# A helical minibinder on the surface of a 4,5-dioxygenase

The starting design is a 74-residue minibinder that lays its first helix across a 4,5-dioxygenase from Bdellovibrionota. None of the binders described here has been made or assayed: their structures and binding effects are all computed.

Target sequence: MTPFHAHIYFSENHLPSARLWEKKAKAASLFTFVQLQKTAIGPHRSGMIETHFNEENHESVLKWLNLNREHFSVFIHQDTGDDHRDHTQGIQWLGPEMELDFNFFELIKKRPELRIHG

Starting design: QNLSEYDPNRVLSEEEFRMLGWIAHKHLPYSDHELFVDFLKDPKARKNFSKKEKERIKELYKEVIELLKKEAAR

Here is the predicted structure of the unmutated complex.
């Protein structure tokens, strides 16, 4: 069973509508995980609703997202354990593409205070 | 500034915030992650957190830094 993630992006000004969308997604019973993240984290440059779904539901989830995404941009990727590859290869967008920070995963490695000595 | 040292008054850059938030998101229960990022996002709001919450955030910060060091070594 291959997990997928779909991220639904929203600006801070649209948090109330994003919370309503989160409830709608939870009620759809298509996702194994649905959680709103209020702020930008990792490669994501805005808040987003993170969802997980398995490969068996992929077609149903895509149909649902196309019908229900409203004005939100949606970024879909596999979760293989390789974060950089997962966010740069085999990806799909629904609606307008957003700029992601693809350098993010490499920037973690460049900070000297995070190096493990020994 | 040394990111690995906890400073409750520190203003994080956008990049630093996203790094800590990413690790917290990956590894912490959602309630701990939410507490952690809510505290770190807005230095002006930090005075509104309870003593108990601030102690928890200090513990979480140490845990997140150790996990971030492991991520950086991968």
């Amino acid at each position: 069973m291959t997990p997928f993630h779909a991220h639904i992006y929203f600006s801070e000004n649209h948090l109330p509508s994003a919370r309503l969308w989160e409830k709608k997604a939870k009620a759809a019973s298509l996702f194994t995980f649905v959680q709103l993240q209020k702020t930008a984290i990792g490669p994501h440059r805005s808040g987003m609703i993170e969802t997980h779904f398995n490969e068996e539901n992929h077609e149903s989830v895509l149909k649902w997202l196309n019908l229900n995404r409203e004005h939100f941009s949606v970024f879909i990727h596999q979760d293989t354990g390789d974060d950089h590859r997962d966010h740069t290869q085999g990806i799909q967008w629904l609606g307008p593409e957003m700029e992601l920070d693809f350098n993010f995963f490499e920037l973690i490695k460049k900070r000297p205070e995070l190096r493990i000595h020994g | 500034q040394n990111l690995s040292e906890y400073d409750p008054n520190r203003v994080l850059s956008e990049e630093e915030f996203r790094m800590l938030g990413w690790i917290a998101h990956k590894h912490l229960p959602y309630s701990d992650h939410e507490l952690f990022v809510d505290f770190l996002k807005d230095p002006k709001a930090r005075k509104n957190f309870s003593k108990k919450e601030k102690e928890r955030i200090k513990e979480l910060y140490k845990e997140v830094i150790e996990l971030l060091k492991k991520e950086a070594a991968r």

Binder helix 1 spans the target's K38–R45 loop and a hydrophobic helical patch formed by F104, F105, L107 and I108. Binder R18 lies along the loop, M19 rests on the patch, and W22 touches both. On one flank, binder helix 2 meets the target's Q35–Q37 strand. On the other, helix 4 and the binder's N-terminal loop approach the target between I108 and L114.

Each design is compared with the parent sequence, the best found up to that point.

## The central loop and its flanks

Design 1 combines E15G, R18E, V37S and K69E. If these changes go ahead, the parent sequence is predicted to be by far the better binder. In the parent, R18 lies against target A40, I41 and G42, hydrogen-bonds to the G42 backbone and forms a salt bridge with D101. Binder E15 and K69 touch target L107 and L114, while V37 grazes T39. The variant cannot be placed reliably on the target. An acid facing target D101 is a plausible cause, although the other changes may contribute.

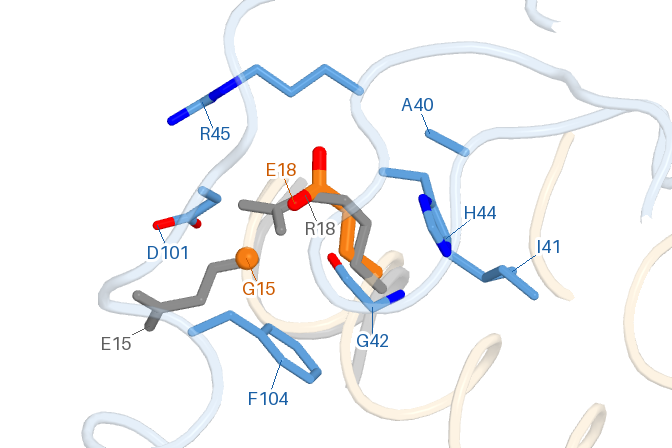
R18E and E15G near target G42, R45 and D101, with the variant laid onto the parent's pose, old side chains in gray, new ones in orange and target residues in blue. Each close-up shows one of several predicted models, with close polar atoms joined by dashes; some don't hold up in repeat predictions, and the text doesn't count them.

Design 2 carries L3S and A72I. Should they be adopted, the target is expected to be held more weakly. Binder L3 rests against target R111 and E113, whereas the small, polar serine finds no lasting partner. At binder position 72, isoleucine meets target P112 where alanine meets I108, and binder R18 also loses its packing against target A40 and I41. Either change could be responsible, and neither is kept.

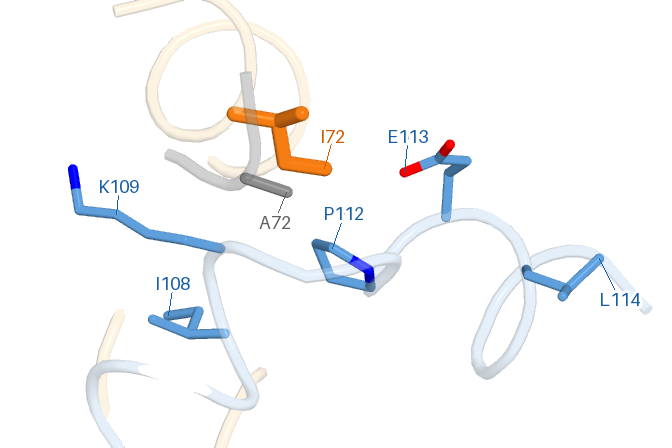
A72I beside target I108, K109 and P112.

Design 3 makes the single change H33K, and its modelled interaction keeps about the strength of the parent's. Both side chains reach from helix 2 to hydrogen-bond with target Q37, which suggests that either polar group can serve. The parent sequence stays as it is.

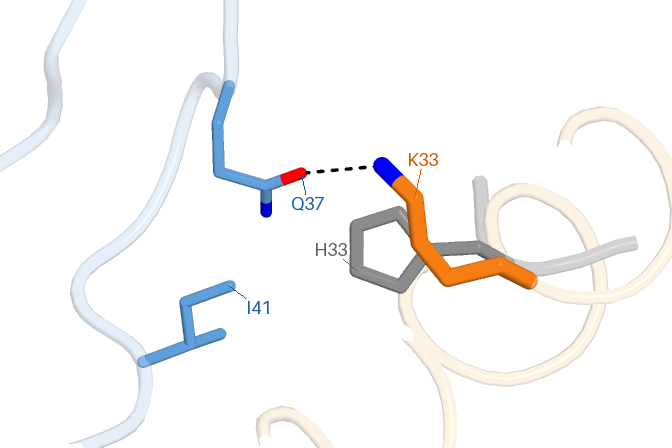
H33K with target Q37 and I41.

Design 4 pairs R18Y with Y30L, which together are expected to weaken the complex greatly. No dependable bound arrangement emerges. Tyrosine cannot reproduce the arginine's salt bridge to target D101, and leucine lacks the ring and hydroxyl of binder Y30, which lies against target Q35 and hydrogen-bonds to the L36 backbone. The design may therefore lose polar anchoring at both centre and flank.

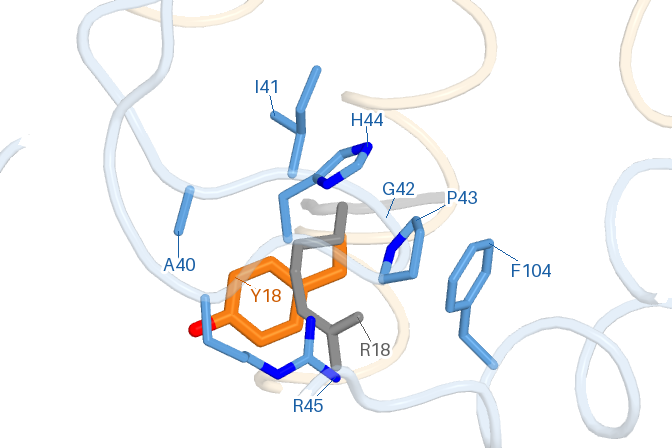
R18Y beside the target loop from A40 to R45, with F104.

Design 5 introduces Y30H alone. If this change is made, the binder is predicted to bind better. Histidine stays against target Q35 and now hydrogen-bonds to it, in place of tyrosine's bond to the L36 backbone. The smaller ring, able to donate or accept a hydrogen bond, may be a better match for the glutamine. Farther away, binder E14 gains a salt bridge with target R45, binder E15 comes near the like-charged target D101, and binder M19 leaves target L107. Y30H is carried forward.

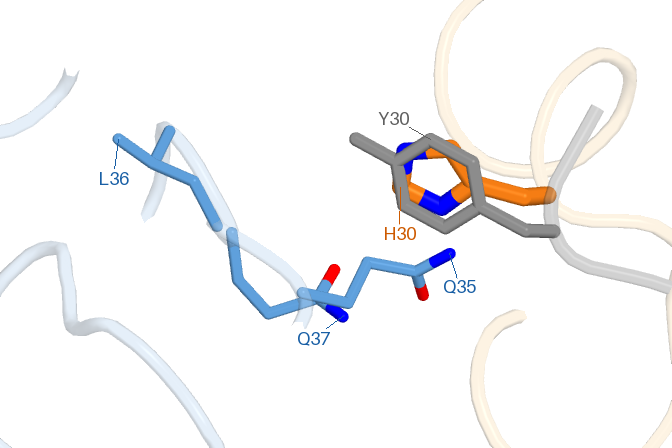
Y30H beside target Q35, L36 and Q37.

## The N-terminal loop and helix 1

Design 6 brings in L3G and V37K. Per the model, the pair probably impairs recognition severely. Glycine gives up the leucine's contact with target E113 and makes a backbone hydrogen bond to H117. Lysine bonds to target Q37, where valine only brushes T39. The binder shifts toward target I116, and its E14 and E16 lose their salt bridges to target R45 and R111. The new hydrogen bonds apparently do not repay this rearrangement.

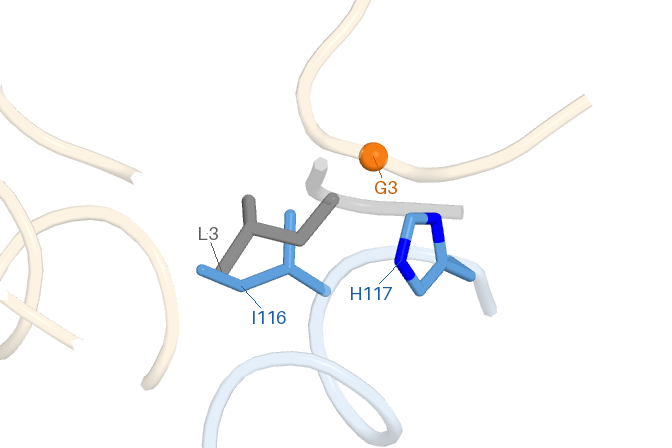
L3G near target I116 and H117, with the old binder laid onto the new pose.

Design 7 has E15K and R18S. If both go ahead, the parent is predicted to remain much the better binder. K15 removes an acid from beside target D101 and rests on L107, which looks favorable. S18, however, retains only a hydrogen bond to the target G42 backbone, losing the arginine's packing and its salt bridge to D101. Binder M19 also leaves target F104. Serine seems too short to do the work of arginine, though its effect is not isolated.

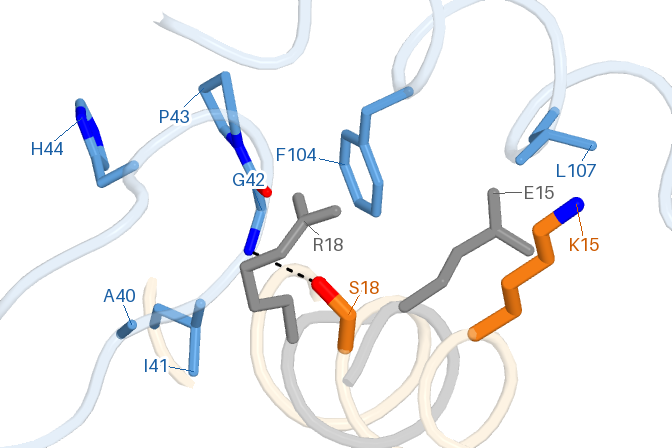
R18S and E15K with target I41, G42, F104 and L107.

Design 8 joins E15V to K70R. Should they be adopted, the target is expected to be held more tightly. Valine only skims target F104 and L107, and R70 makes no persistent contact where lysine grazes target I116. New packing thus explains little, and the salt bridge from binder E14 to target R45 is lost. Relief of the repulsion between binder E15 and target D101 is a reasonable inference, but the credit belongs to the pair. Both enter the parent sequence.

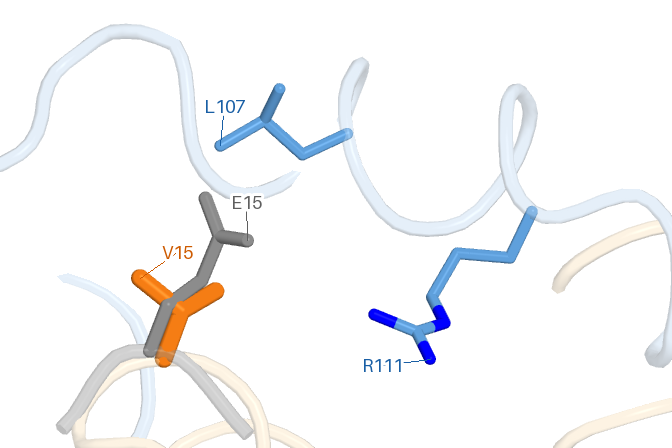
E15V near target L107 and R111.

## The hydrophobic patch, the strand and the loop between them

Design 9 combines M19I, H27Y, H33K and V37T, and its computed interaction gains strength over the parent's. Flexible M19 spreads across target F104, L107, I108 and R111, whereas the branched isoleucine sits on just F104 and I108. Binder H33 is only in glancing contact in this parent, while K33 hydrogen-bonds to target Q35 and Q37. T37 lightly touches target Q37, and position 27 has no lasting contact before or after.

The binder also shifts: its E16 exchanges target R111 for I116, and its L3 gains a backbone hydrogen bond with target E113. Compact packing and a better grip on the strand may both help, but H33K alone makes little difference in design 3, so no single change can claim the gain. All four are carried forward.

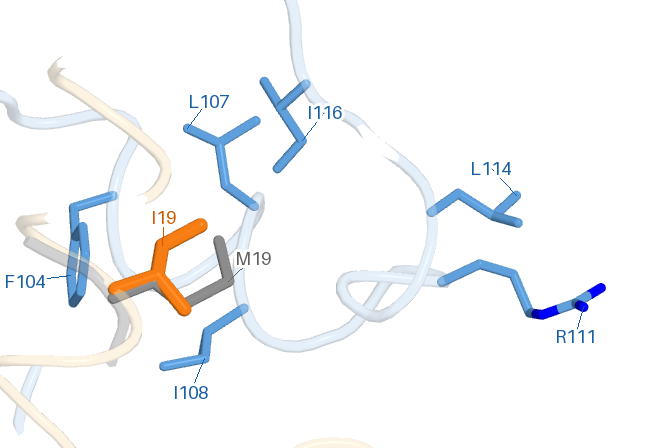
M19I with target F104, L107, I108 and R111.

Design 10 contains R10Q, E16A, K26E and K33R, a set expected to weaken the complex greatly. It yields no trustworthy bound structure, so only the parent's contacts offer clues. K26E turns the salt-bridge partner of target D83 into a like charge, and E16A shortens the side chain resting on target I116. K33R alters the group bonded to target Q35 and Q37, while binder R10 has no stable partner to lose. The charge reversal is the most obvious suspect, but remains unproven.

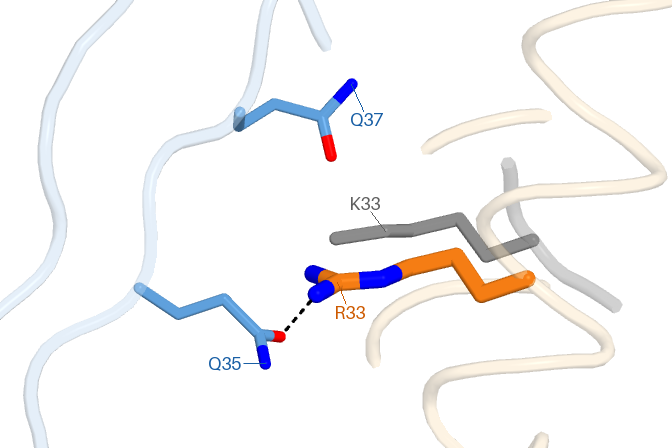
K33R facing target Q35 and Q37.

Design 11 makes only R18V. With this change, the binder is predicted to bind far worse, and its position on the target becomes uncertain. Here the loss can be assigned to one residue. Arginine offers a long stem to lie along target A40–G42 and a positive tip to pair with D101, and valine has neither. These benefits appear to outweigh the nearby positive charge of target R45.

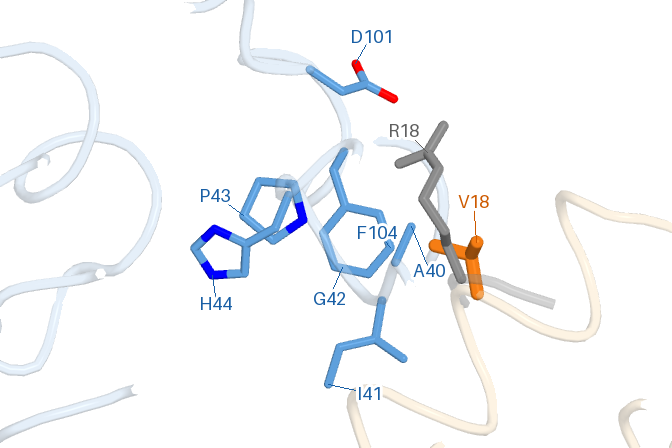
R18V with target A40, I41, G42 and D101.

Design 12 carries I19W, W22T, K41N and L68M. Per the model, they probably impair recognition to a large degree. Binder W22 covers target G42, P43, F104 and F105, but threonine reaches only G42 and F104. The new W19 loses isoleucine's hold on target F104 and I108, and M68 loses leucine's on I108 and P112. In the shifted complex, binder N41 hydrogen-bonds to target L36 and K38, replacing lysine's contact with T39. Uncovering the hydrophobic patch likely costs more than these polar contacts return.

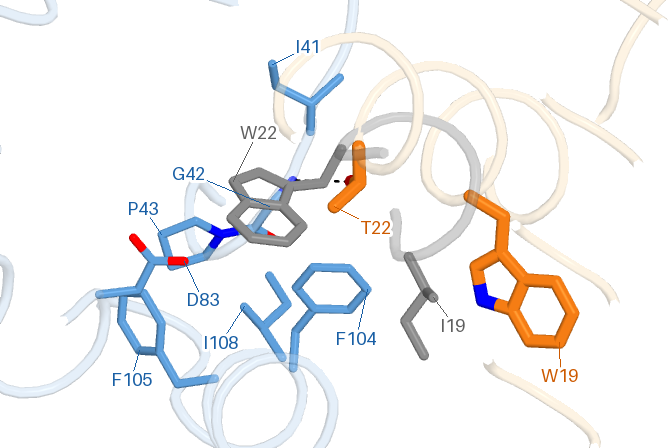
W22T and I19W among target G42, P43, F104, F105 and I108.

## The rim of the interface and helix 2

Design 13 consists of V11L, E16G, I19M and K41L. If they go ahead, the parent is predicted to be the better binder. M19 keeps target F104 and I108 and adds P112 and R115, while L41 retains target T39. Binder L11 and S13 gain backbone hydrogen bonds with the target's C-terminal tail. Against this, G16 gives up most of the contact with target I116, binder K26 loses its salt bridge to target D83, and binder H30 no longer packs against target Q35. Bonds to a possibly mobile tail may be a poor exchange, and glycine may also destabilize helix 1.

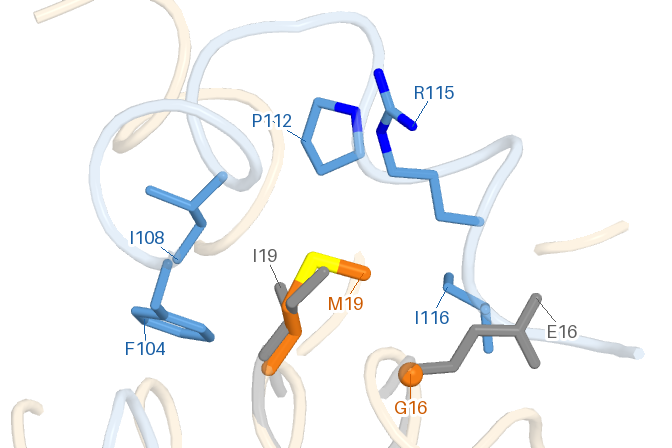
I19M and E16G with target F104, I108, P112, R115 and I116.

Design 14 pairs R10Q with F17I, and its modelled interaction loses strength against the parent's. Binder F17 rests on target T39, whereas isoleucine only grazes T39 and A40. Q10 comes lightly against target R115, and binder K41 gains a salt bridge with target E12. Since R10 makes no persistent contact in the parent, loss of the aromatic ring is the likelier explanation.

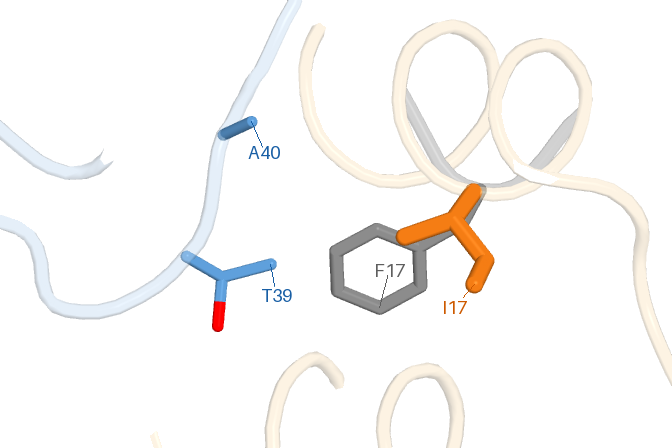
F17I beside target T39 and A40.

Design 15 introduces F36L. Should it be adopted, the target is expected to be held about equally tightly. Neither side chain engages the target, consistent with the neutral result, and a new contact between binder A72 and target R111 brings no evident advantage. The parent keeps F36.

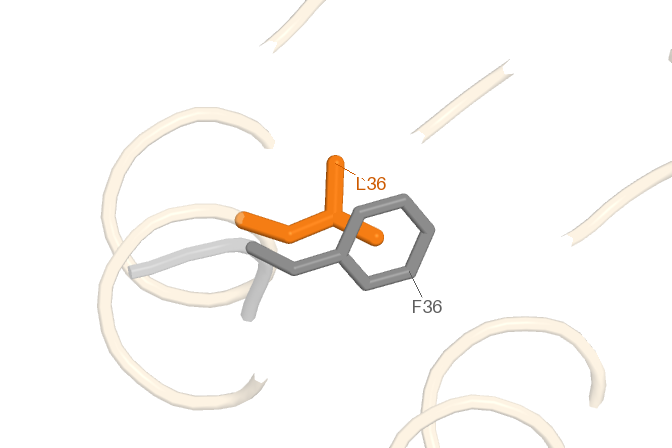
F36L, with no target residue near enough to be drawn.

Design 16 combines R10M, H30Y, K33F and T37N, which are expected to weaken the complex. Y30 still touches target Q35 but lacks histidine's hydrogen bond. F33 rests on target I41 and cannot make lysine's bonds to Q35 and Q37. Binder N37 and H25 gain hydrogen bonds to target T39 and Q37 respectively, and position 10 remains unengaged. The result suggests that the strand's glutamines are better served by histidine and lysine at binder positions 30 and 33.

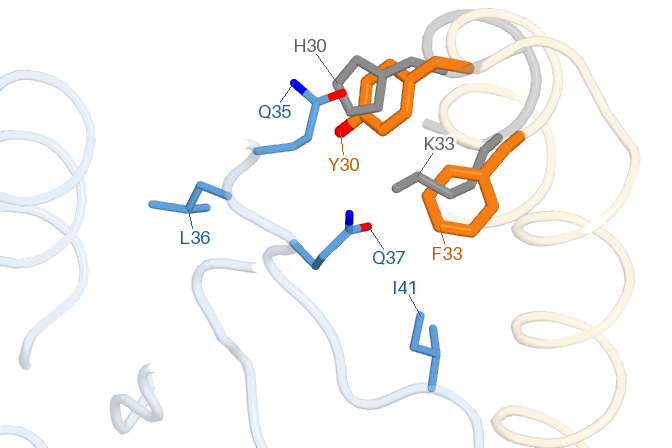
H30Y and K33F with target Q35, L36, Q37 and I41.

## The interface as a whole

The best sequence overall is design 9, which carries E15V, M19I, H27Y, Y30H, H33K, V37T and K70R. It is predicted to bind far better than the starting design, and its interface is modelled with confidence.

Final design: QNLSEYDPNRVLSEVEFRILGWIAHKYLPHSDKELFTDFLKDPKARKNFSKKEKERIKELYKEVIELLKREAAR

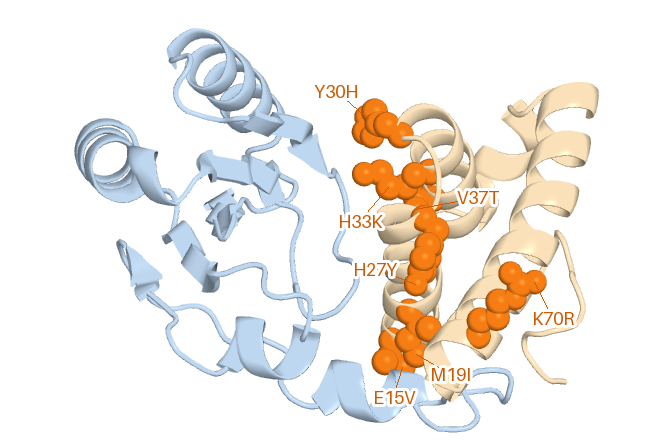
The whole final complex, with the target in pale blue, the binder in pale orange and side chains that differ from the start as orange spheres.

The predictions favor, above all, arginine at binder position 18, stretched along target A40–G42 and paired with D101. Every design that replaces it fares far worse, including R18V alone. Around it they favor a broad aromatic ring at 22, compact aliphatic side chains at 19 and 68 to cover the patch around target F104 and I108, phenylalanine at 17 against target T39, and lysine at 26 opposite target D83. These surrounding preferences rest on grouped changes and are less certain.

On the flanks, the predictions favor hydrogen-bonding partners for target Q35 and Q37: histidine at binder position 30, supported by a single change, and lysine at 33, favored only in combination. Leucine at 3 and an uncharged residue at 15 also belong to the preferred designs. The features to avoid appear to be new acids facing target D101 or D83, small residues in place of the helix 1 anchors, and peripheral contacts gained at the expense of the central ones.